Q: The target is PHIKZ252, with this sequence: MKYVFSLIITMVAMSVNAQPVTVSSCYVLHSLAKNMVQFYTNGGEPLEMYAILQDELSIAIDKNQSDKALAINIALDNVDVIYQNLTDPALKLLAKSEGSDLGEMLTEKLSNGCFNIVGEELYDN

The starting antibody Fv, numbered sequentially along each chain, is: VH: QVQLQQSGPRLVRPSQTLSLTCAISGDSFNIKVPAWSWIRQSPSRGLEWLGRTNPILQYLNDYAVSVKSRITVNPDTSRNQFTLQLNSVTPEDTALYYCARSRGVTSPFDIWGQGTLVTVSS VL: QSALTQPASVSGSPGQSITISCTGTSSDIGFSKYVSWYQQHPDKAPKVLLYEVNKRPSGVSSRFSGSKSGNTASLTISGLQAEDQADYHCSSRATPYSRVFGGGTKLTVL

A model of the two together, with the target as the first chain:
Amino acid sequence: MKYVFSLIITMVAMSVNAQPVTVSSCYVLHSLAKNMVQFYTNGGEPLEMYAILQDELSIAIDKNQSDKALAINIALDNVDVIYQNLTDPALKLLAKSEGSDLGEMLTEKLSNGCFNIVGEELYDN
Amino acid sequence: QVQLQQSGPRLVRPSQTLSLTCAISGDSFNIKVPAWSWIRQSPSRGLEWLGRTNPILQYLNDYAVSVKSRITVNPDTSRNQFTLQLNSVTPEDTALYYCARSRGVTSPFDIWGQGTLVTVSS
Amino acid sequence: QSALTQPASVSGSPGQSITISCTGTSSDIGFSKYVSWYQQHPDKAPKVLLYEVNKRPSGVSSRFSGSKSGNTASLTISGLQAEDQADYHCSSRATPYSRVFGGGTKLTVL
């Protein structure tokens, strides 16, 4: 009975950016990062990626999908950094010399960074 | 309440490195989570964002194109501070330098340091 | 100069409403809801007034409101008061390089 009442209170208080980073958010972010890398690799540019993510954020907020909305906000925070590093000639050469896939490396760095802060309130009020 | 206190030299000679420190204090904060930025202000250019730390990609910091080749912003979590290093300065780098907090790169700068006026001259 | 264009100065009398414009491009104001406004009194650091075009942080008067249309964002101050005399700066998310500011607008209250 107490756990049911606590869950109800928590759900009513839940809002985008008011909750801690969750494992679920980080799995969503991993998928967003893969999609972002694929988009840039196919010639997409940051301005178009922003438009896509802003639309998806609006939908996630409207549907009260707090974990997804948080992941999209983290992706929005990193649209340009991922693009700049994915298109950096020095990083491309380094990845090629190591036999590494730069896009996979950036995707893993973003998701691992998210998992390292699970439980933290990224947008602390 | 979180507060930002800046320190560093006020006079730097051309071609040298400008180094500033922003110390973070206050009740209950996690230094690893915000984006910590440097912003400068001059009469000719107004406010200019220079760069920030990244709470997720901590080793892939984000810098303004105008200074990208010369700037480093480093967190120092053990001392609750972060630093600016700007190499090869010229008189055009003379400005009032601020450190600032945002809750992410898309969020506003909600806490600012007091400002440090840095003059670059011979 | 600055990436975003603001008028250098505006003025108004107590009780009036004034509007400060901030014009950019499709690579900043035009695409981004991440537009913010800062008030700066002499010898003080800037203070956030609005974020995400029209949202107010706790403690900011409802006299401050914002809007955006195309590549132009606007700050409106209603019921102008003497303490509103300050510099006002707009800022926007920009691509591919993070953030840009306007050149600032000096508001004089008569």

A: Every structure and binding outcome here is a computed prediction, and none comes from an experiment.

Q: Is the heavy R103L mutant worse at binding than the starting template?

A: Yes, it is predicted to be far worse. This CDR-H3 arginine lies against target Y123 and D124, whereas leucine keeps only Y123, and the pose shifts. A long, positive side chain probably suits this acidic end of the target.

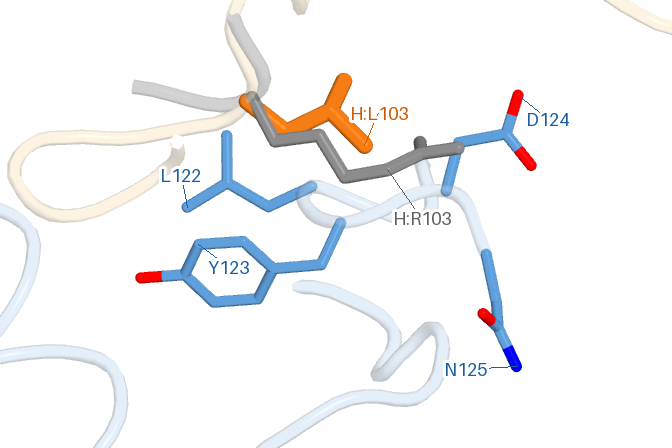
Heavy R103L near target Y123 and D124, with the old side chain gray, the new one orange and target residues blue. Each close-up shows one of several predicted models, with close polar atoms joined by dashes; the description keeps to bonds found in a majority of the models.

Q: Does heavy Y59G favour binding or disfavour it?

A: It favours predicted binding, and this mutant becomes the template. Neither residue at this CDR-H2 position holds a lasting contact with the target, so the contacts don't explain the gain.

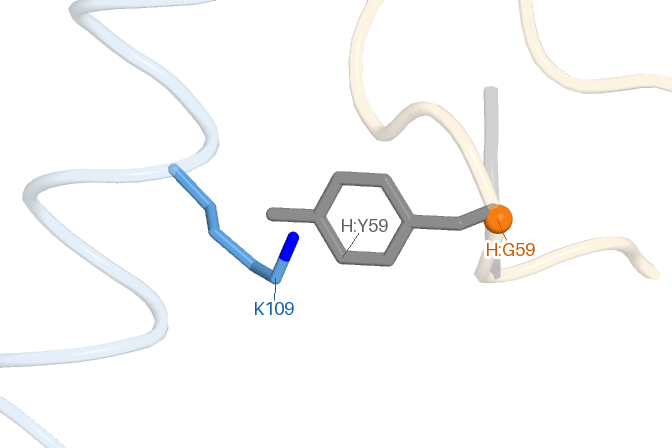
Heavy Y59G, shown with target K109.

Q: Weaker or stronger: the binder with heavy R52L and light S32G?

A: Neither, as modelled, so the template stays. Heavy L52 gives up arginine's hydrogen bond to the target D77 backbone, while light position 32 grazes target Q54 either way. Some packing is lost elsewhere, but a new hydrogen bond from heavy R103 to the target D124 backbone may compensate.

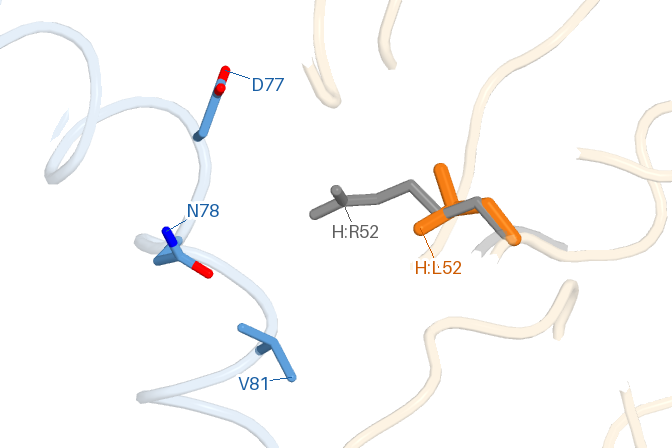
Heavy R52L with target D77, N78 and V81.

Q: Does light P96A reduce binding to the target?

A: Yes, it reduces predicted binding. In CDR-L3, a backbone hydrogen bond to target Q84 gives way to packing against target P46. Light F31 and T95 also leave target Y50, and T95 loses its hydrogen bond to target D80. Proline's rigidity may hold this loop in shape.

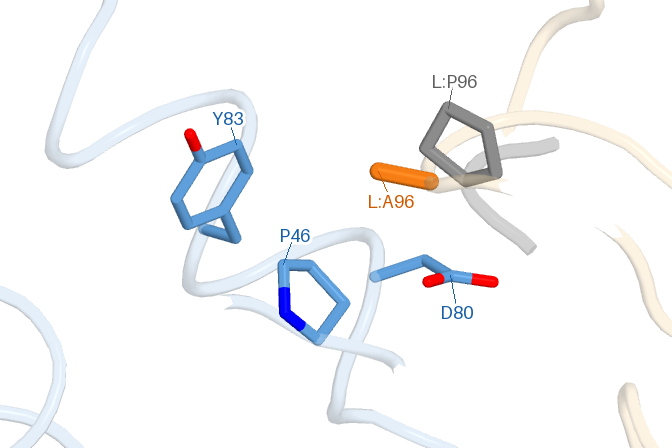
Light P96A with target P46, D80 and Y83.

Q: With light Y97R, would you call the result a stronger or weaker binder?

A: Weaker, by prediction. Both side chains only brush target D80, and although heavy P55 loses contact with target L122, the local contacts offer no clear cause.

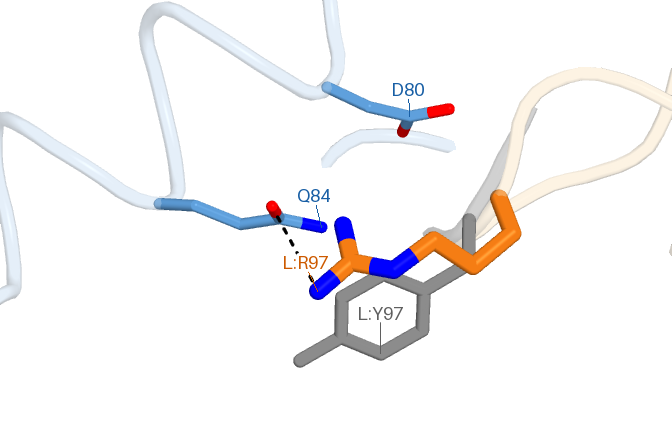
Light Y97R with target D80 and Q84.

Q: Does light R93K compromise recognition of the target?

A: No, modelled recognition is about the same, and the template keeps arginine. Lysine still rests against target Y50, but exchanges hydrogen bonds to Y50 and the target L76 backbone for a salt bridge with target D80. The trade appears roughly even.

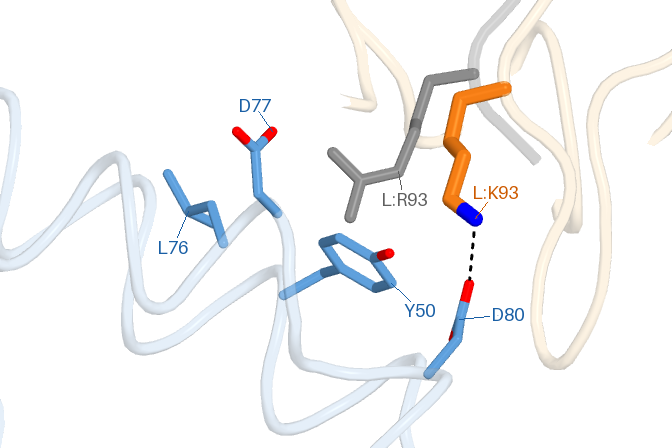
Light R93K with target Y50, L76 and D80.

Q: Is the heavy L60D mutant worse at binding than the template?

A: Yes, it is computed to be worse. Leucine in CDR-H2 packs against target N85 and K109; aspartate instead forms a salt bridge with K109. Meanwhile heavy R52, P55 and L57 lose contacts with target D77, L122 and I82, respectively. The charge pair apparently cannot repay that disruption.

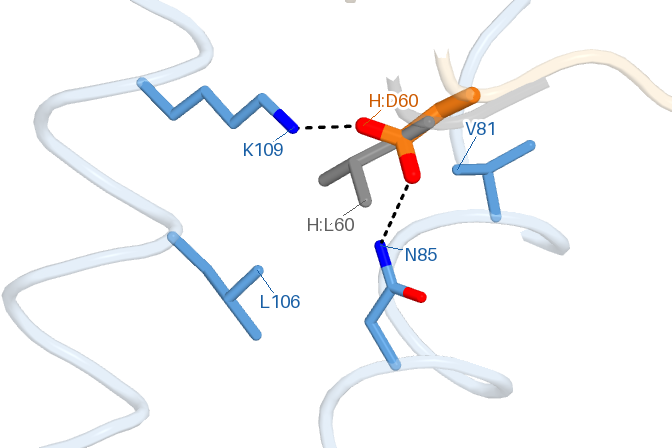
Heavy L60D with target V81, N85, L106 and K109.

Q: Does heavy G104R favour binding or disfavour it?

A: Neither, the prediction suggests, so it isn't kept. Where glycine hardly reaches target D77, arginine forms a salt bridge with it and leans on target Y123. However, among other shifts, neighbouring heavy R103 loses its packing and salt bridge with target D124, which may cancel the benefit.

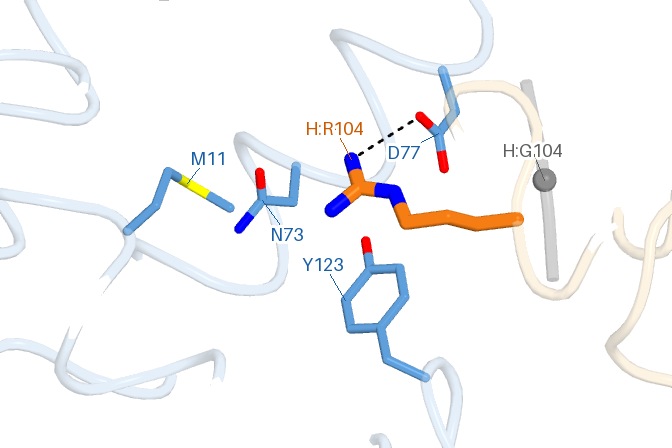
Heavy G104R with target N73, D77 and Y123.

Q: Weaker or stronger: the binder with light T95K?

A: Much weaker, as predicted. Threonine sits against target L47 and Y50 and hydrogen-bonds to target D80. Lysine retains only L47, and light P96 loses its bond to target Q84. A compact hydroxyl-bearing residue seems to fit better than a long positive one, despite the nearby acid.

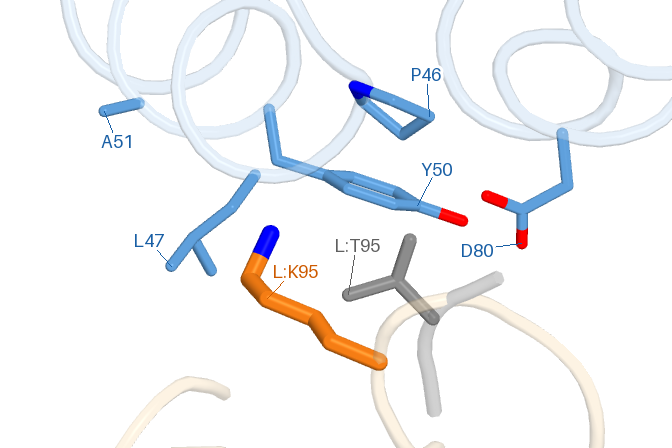
Light T95K with target L47, Y50 and D80.

Q: Do heavy N54H and P55M together reduce binding?

A: Yes, computed binding falls. Histidine lacks asparagine's hydrogen bond to target N78, and methionine lacks proline's contact with target L122. Heavy I56 and L57 also shed hydrophobic contacts, suggesting that CDR-H2 sits less snugly, though neither mutation can be blamed alone.

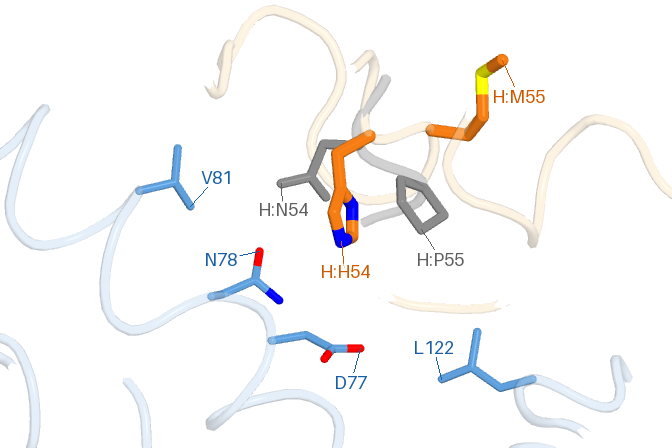
Heavy N54H and P55M with target D77, N78, V81 and L122.

Q: Would light P96L make a stronger or weaker binder?

A: A weaker one is predicted. Leucine only skims target D80 and Q84, without proline's backbone hydrogen bond to Q84. As with alanine, the bond between light T95 and target D80 disappears, again suggesting that proline positions its neighbour.

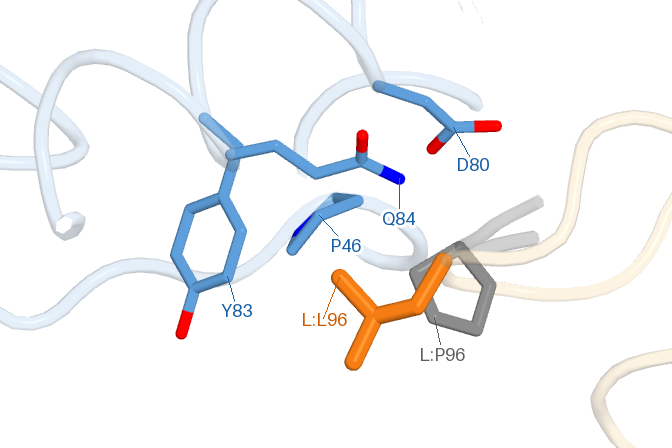
Light P96L with target P46, D80, Y83 and Q84.

Q: Do heavy L57K and T106E compromise recognition?

A: Yes, predicted recognition is severely compromised. In the template, heavy L57 nestles among target N78, V81, I82, K109 and L110, and heavy T106 hydrogen-bonds to target D77. The mutant cannot be placed reliably, so its contacts are unknown. Lysine in a largely hydrophobic patch and glutamate beside an acid are both plausible causes.

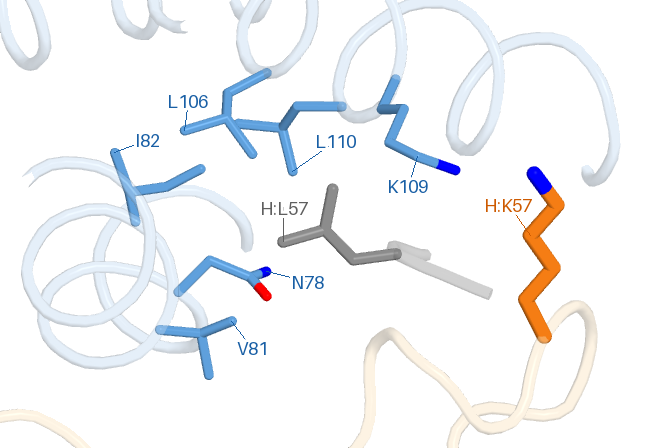
Heavy L57K, overlaid on the template's pose, with target N78, V81, I82, L106, K109 and L110.

Q: Is the light F31P mutant worse at binding than the template?

A: Yes, it is expected to be worse. The CDR-L1 phenylalanine covers target L47 and Y50, and its backbone hydrogen-bonds to target Q54. Proline makes no lasting contact, perhaps because it has neither an aromatic ring nor a backbone NH. Light R93 and T95 also lose hydrogen bonds to target L76 and D80.

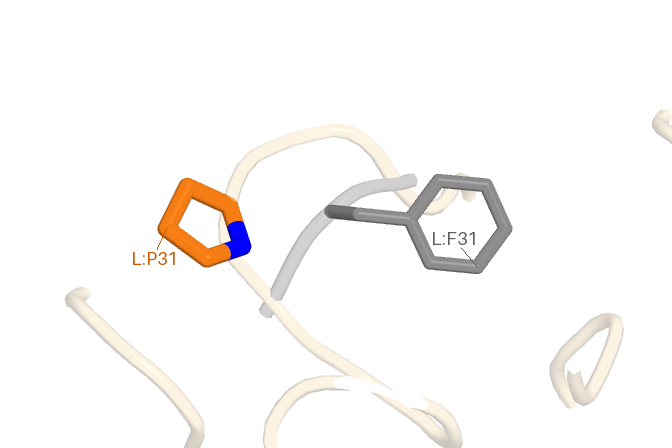
Light F31P, with the template overlaid on the new pose and no target residue near enough to draw.

Q: Do heavy L57Y and light Y97S favour binding or disfavour it?

A: They favour it in the prediction, and both enter the template. Heavy Y57 keeps leucine's contacts, adds packing against target L106 and hydrogen-bonds to that residue's backbone. Light S97 gives up a faint contact with target D80. Tyrosine's ring and hydroxyl plausibly suit this hydrophobic patch with its accessible backbone, but the gain belongs to the pair.

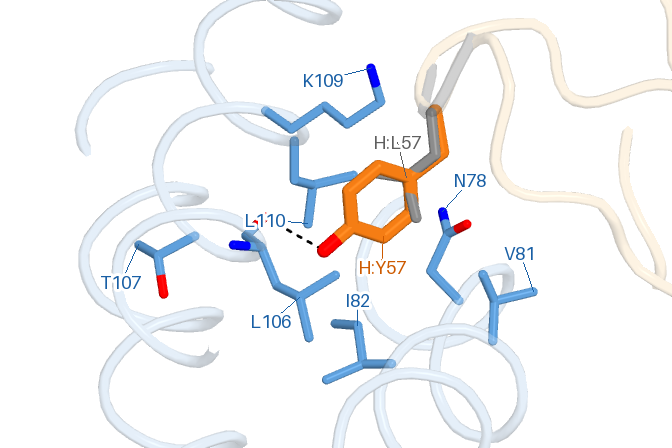
Heavy L57Y with target N78, V81, I82, L106, K109 and L110.

Q: Weaker or stronger: this new template with light P96L?

A: Far weaker, as computed. This time the backbone bond to target Q84 survives, and light R93 gains a salt bridge with target D80. Yet light T95 loses its hold on target L47, Y50 and D80, so preserving the Q84 bond appears insufficient.

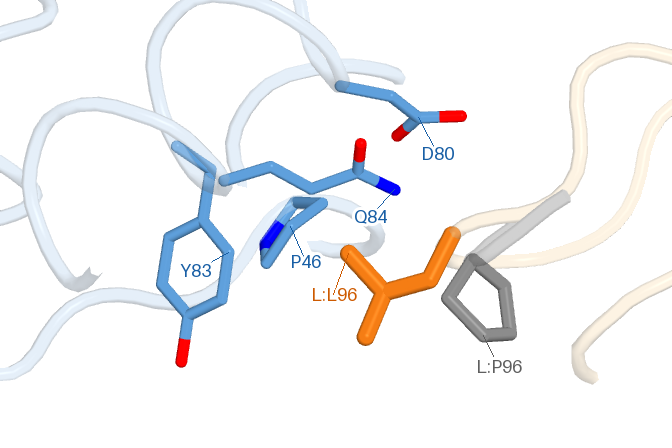
Light P96L with target P46, D80, Y83 and Q84.

Q: Does combining heavy V33T with light P96L reduce binding?

A: Yes, it reduces modelled binding. Threonine in CDR-H1 meets target E120 and L122 just as valine does. Light L96 makes backbone hydrogen bonds to target D80 and Q84 and touches target Y83, but light T95 again loses its contacts. The drop is milder than with P96L alone, which heavy T33's unchanged contacts don't explain.

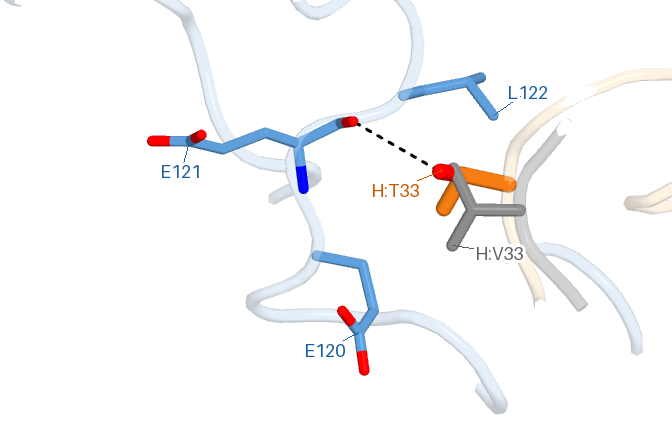
Heavy V33T with target E120, E121 and L122.

Q: With heavy T106D and light Y34R, would you call the binder stronger or weaker?

A: Weaker, by prediction. Heavy T106 only grazes target D77 in this template, and aspartate puts a like charge beside it. Light position 34 stays peripheral, brushing target N73 and L76 instead of Q54, L57 and N73. Repulsion is a reasonable guess, though the mutations aren't separated.

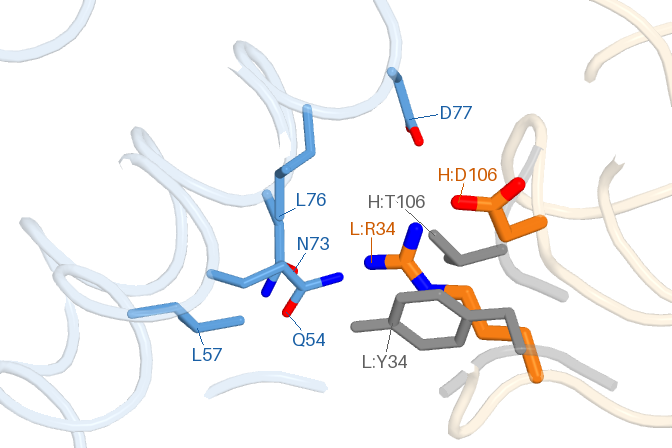
Light Y34R and heavy T106D with target Q54, L57, N73, L76 and D77.

Q: Which design comes out best overall?

A: The best predicted binder carries heavy Y59G, heavy L57Y and light Y97S: VH: QVQLQQSGPRLVRPSQTLSLTCAISGDSFNIKVPAWSWIRQSPSRGLEWLGRTNPIYQGLNDYAVSVKSRITVNPDTSRNQFTLQLNSVTPEDTALYYCARSRGVTSPFDIWGQGTLVTVSS VL: QSALTQPASVSGSPGQSITISCTGTSSDIGFSKYVSWYQQHPDKAPKVLLYEVNKRPSGVSSRFSGSKSGNTASLTISGLQAEDQADYHCSSRATPSSRVFGGGTKLTVL

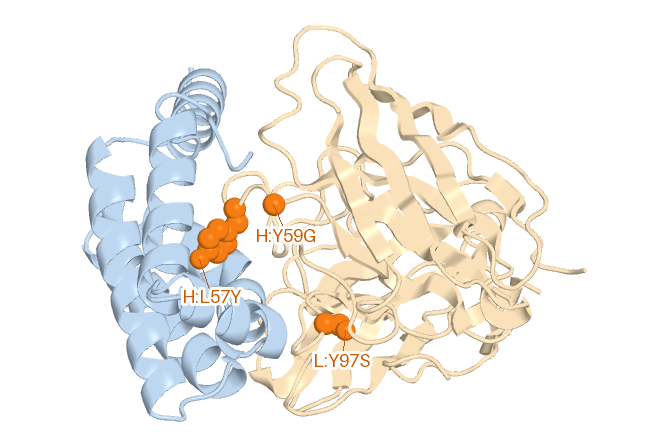
The whole final complex, with the target pale blue, the binder pale orange and side chains that differ from the start as orange spheres.

Q: What does this target want from a binder?

A: The predictions favour hydrophobic CDR-H2 side chains against the target's helices: heavy I56 on target I74, L110 and I117, and heavy Y57 among target V81, I82, L106 and L110. Around them, they favour keeping heavy N54 for hydrogen bonding, P55 and L60 for packing, and glycine at 59. In CDR-H3, they prefer a positive heavy R103 beside target Y123 and D124.

On the light chain, they favour aromatic F31 and compact T95 against target L47 and Y50, with T95 bonded to target D80 and rigid P96 next door. Light position 93 accepts arginine or lysine, while serine at 97 is supported only alongside heavy Y57.

They discourage replacing light P96 or adding charge merely because an opposite charge is near, as with heavy L60D and light T95K. Lysine at heavy 57 and acids at heavy 106 also look unfavourable, although that evidence comes only from paired mutations.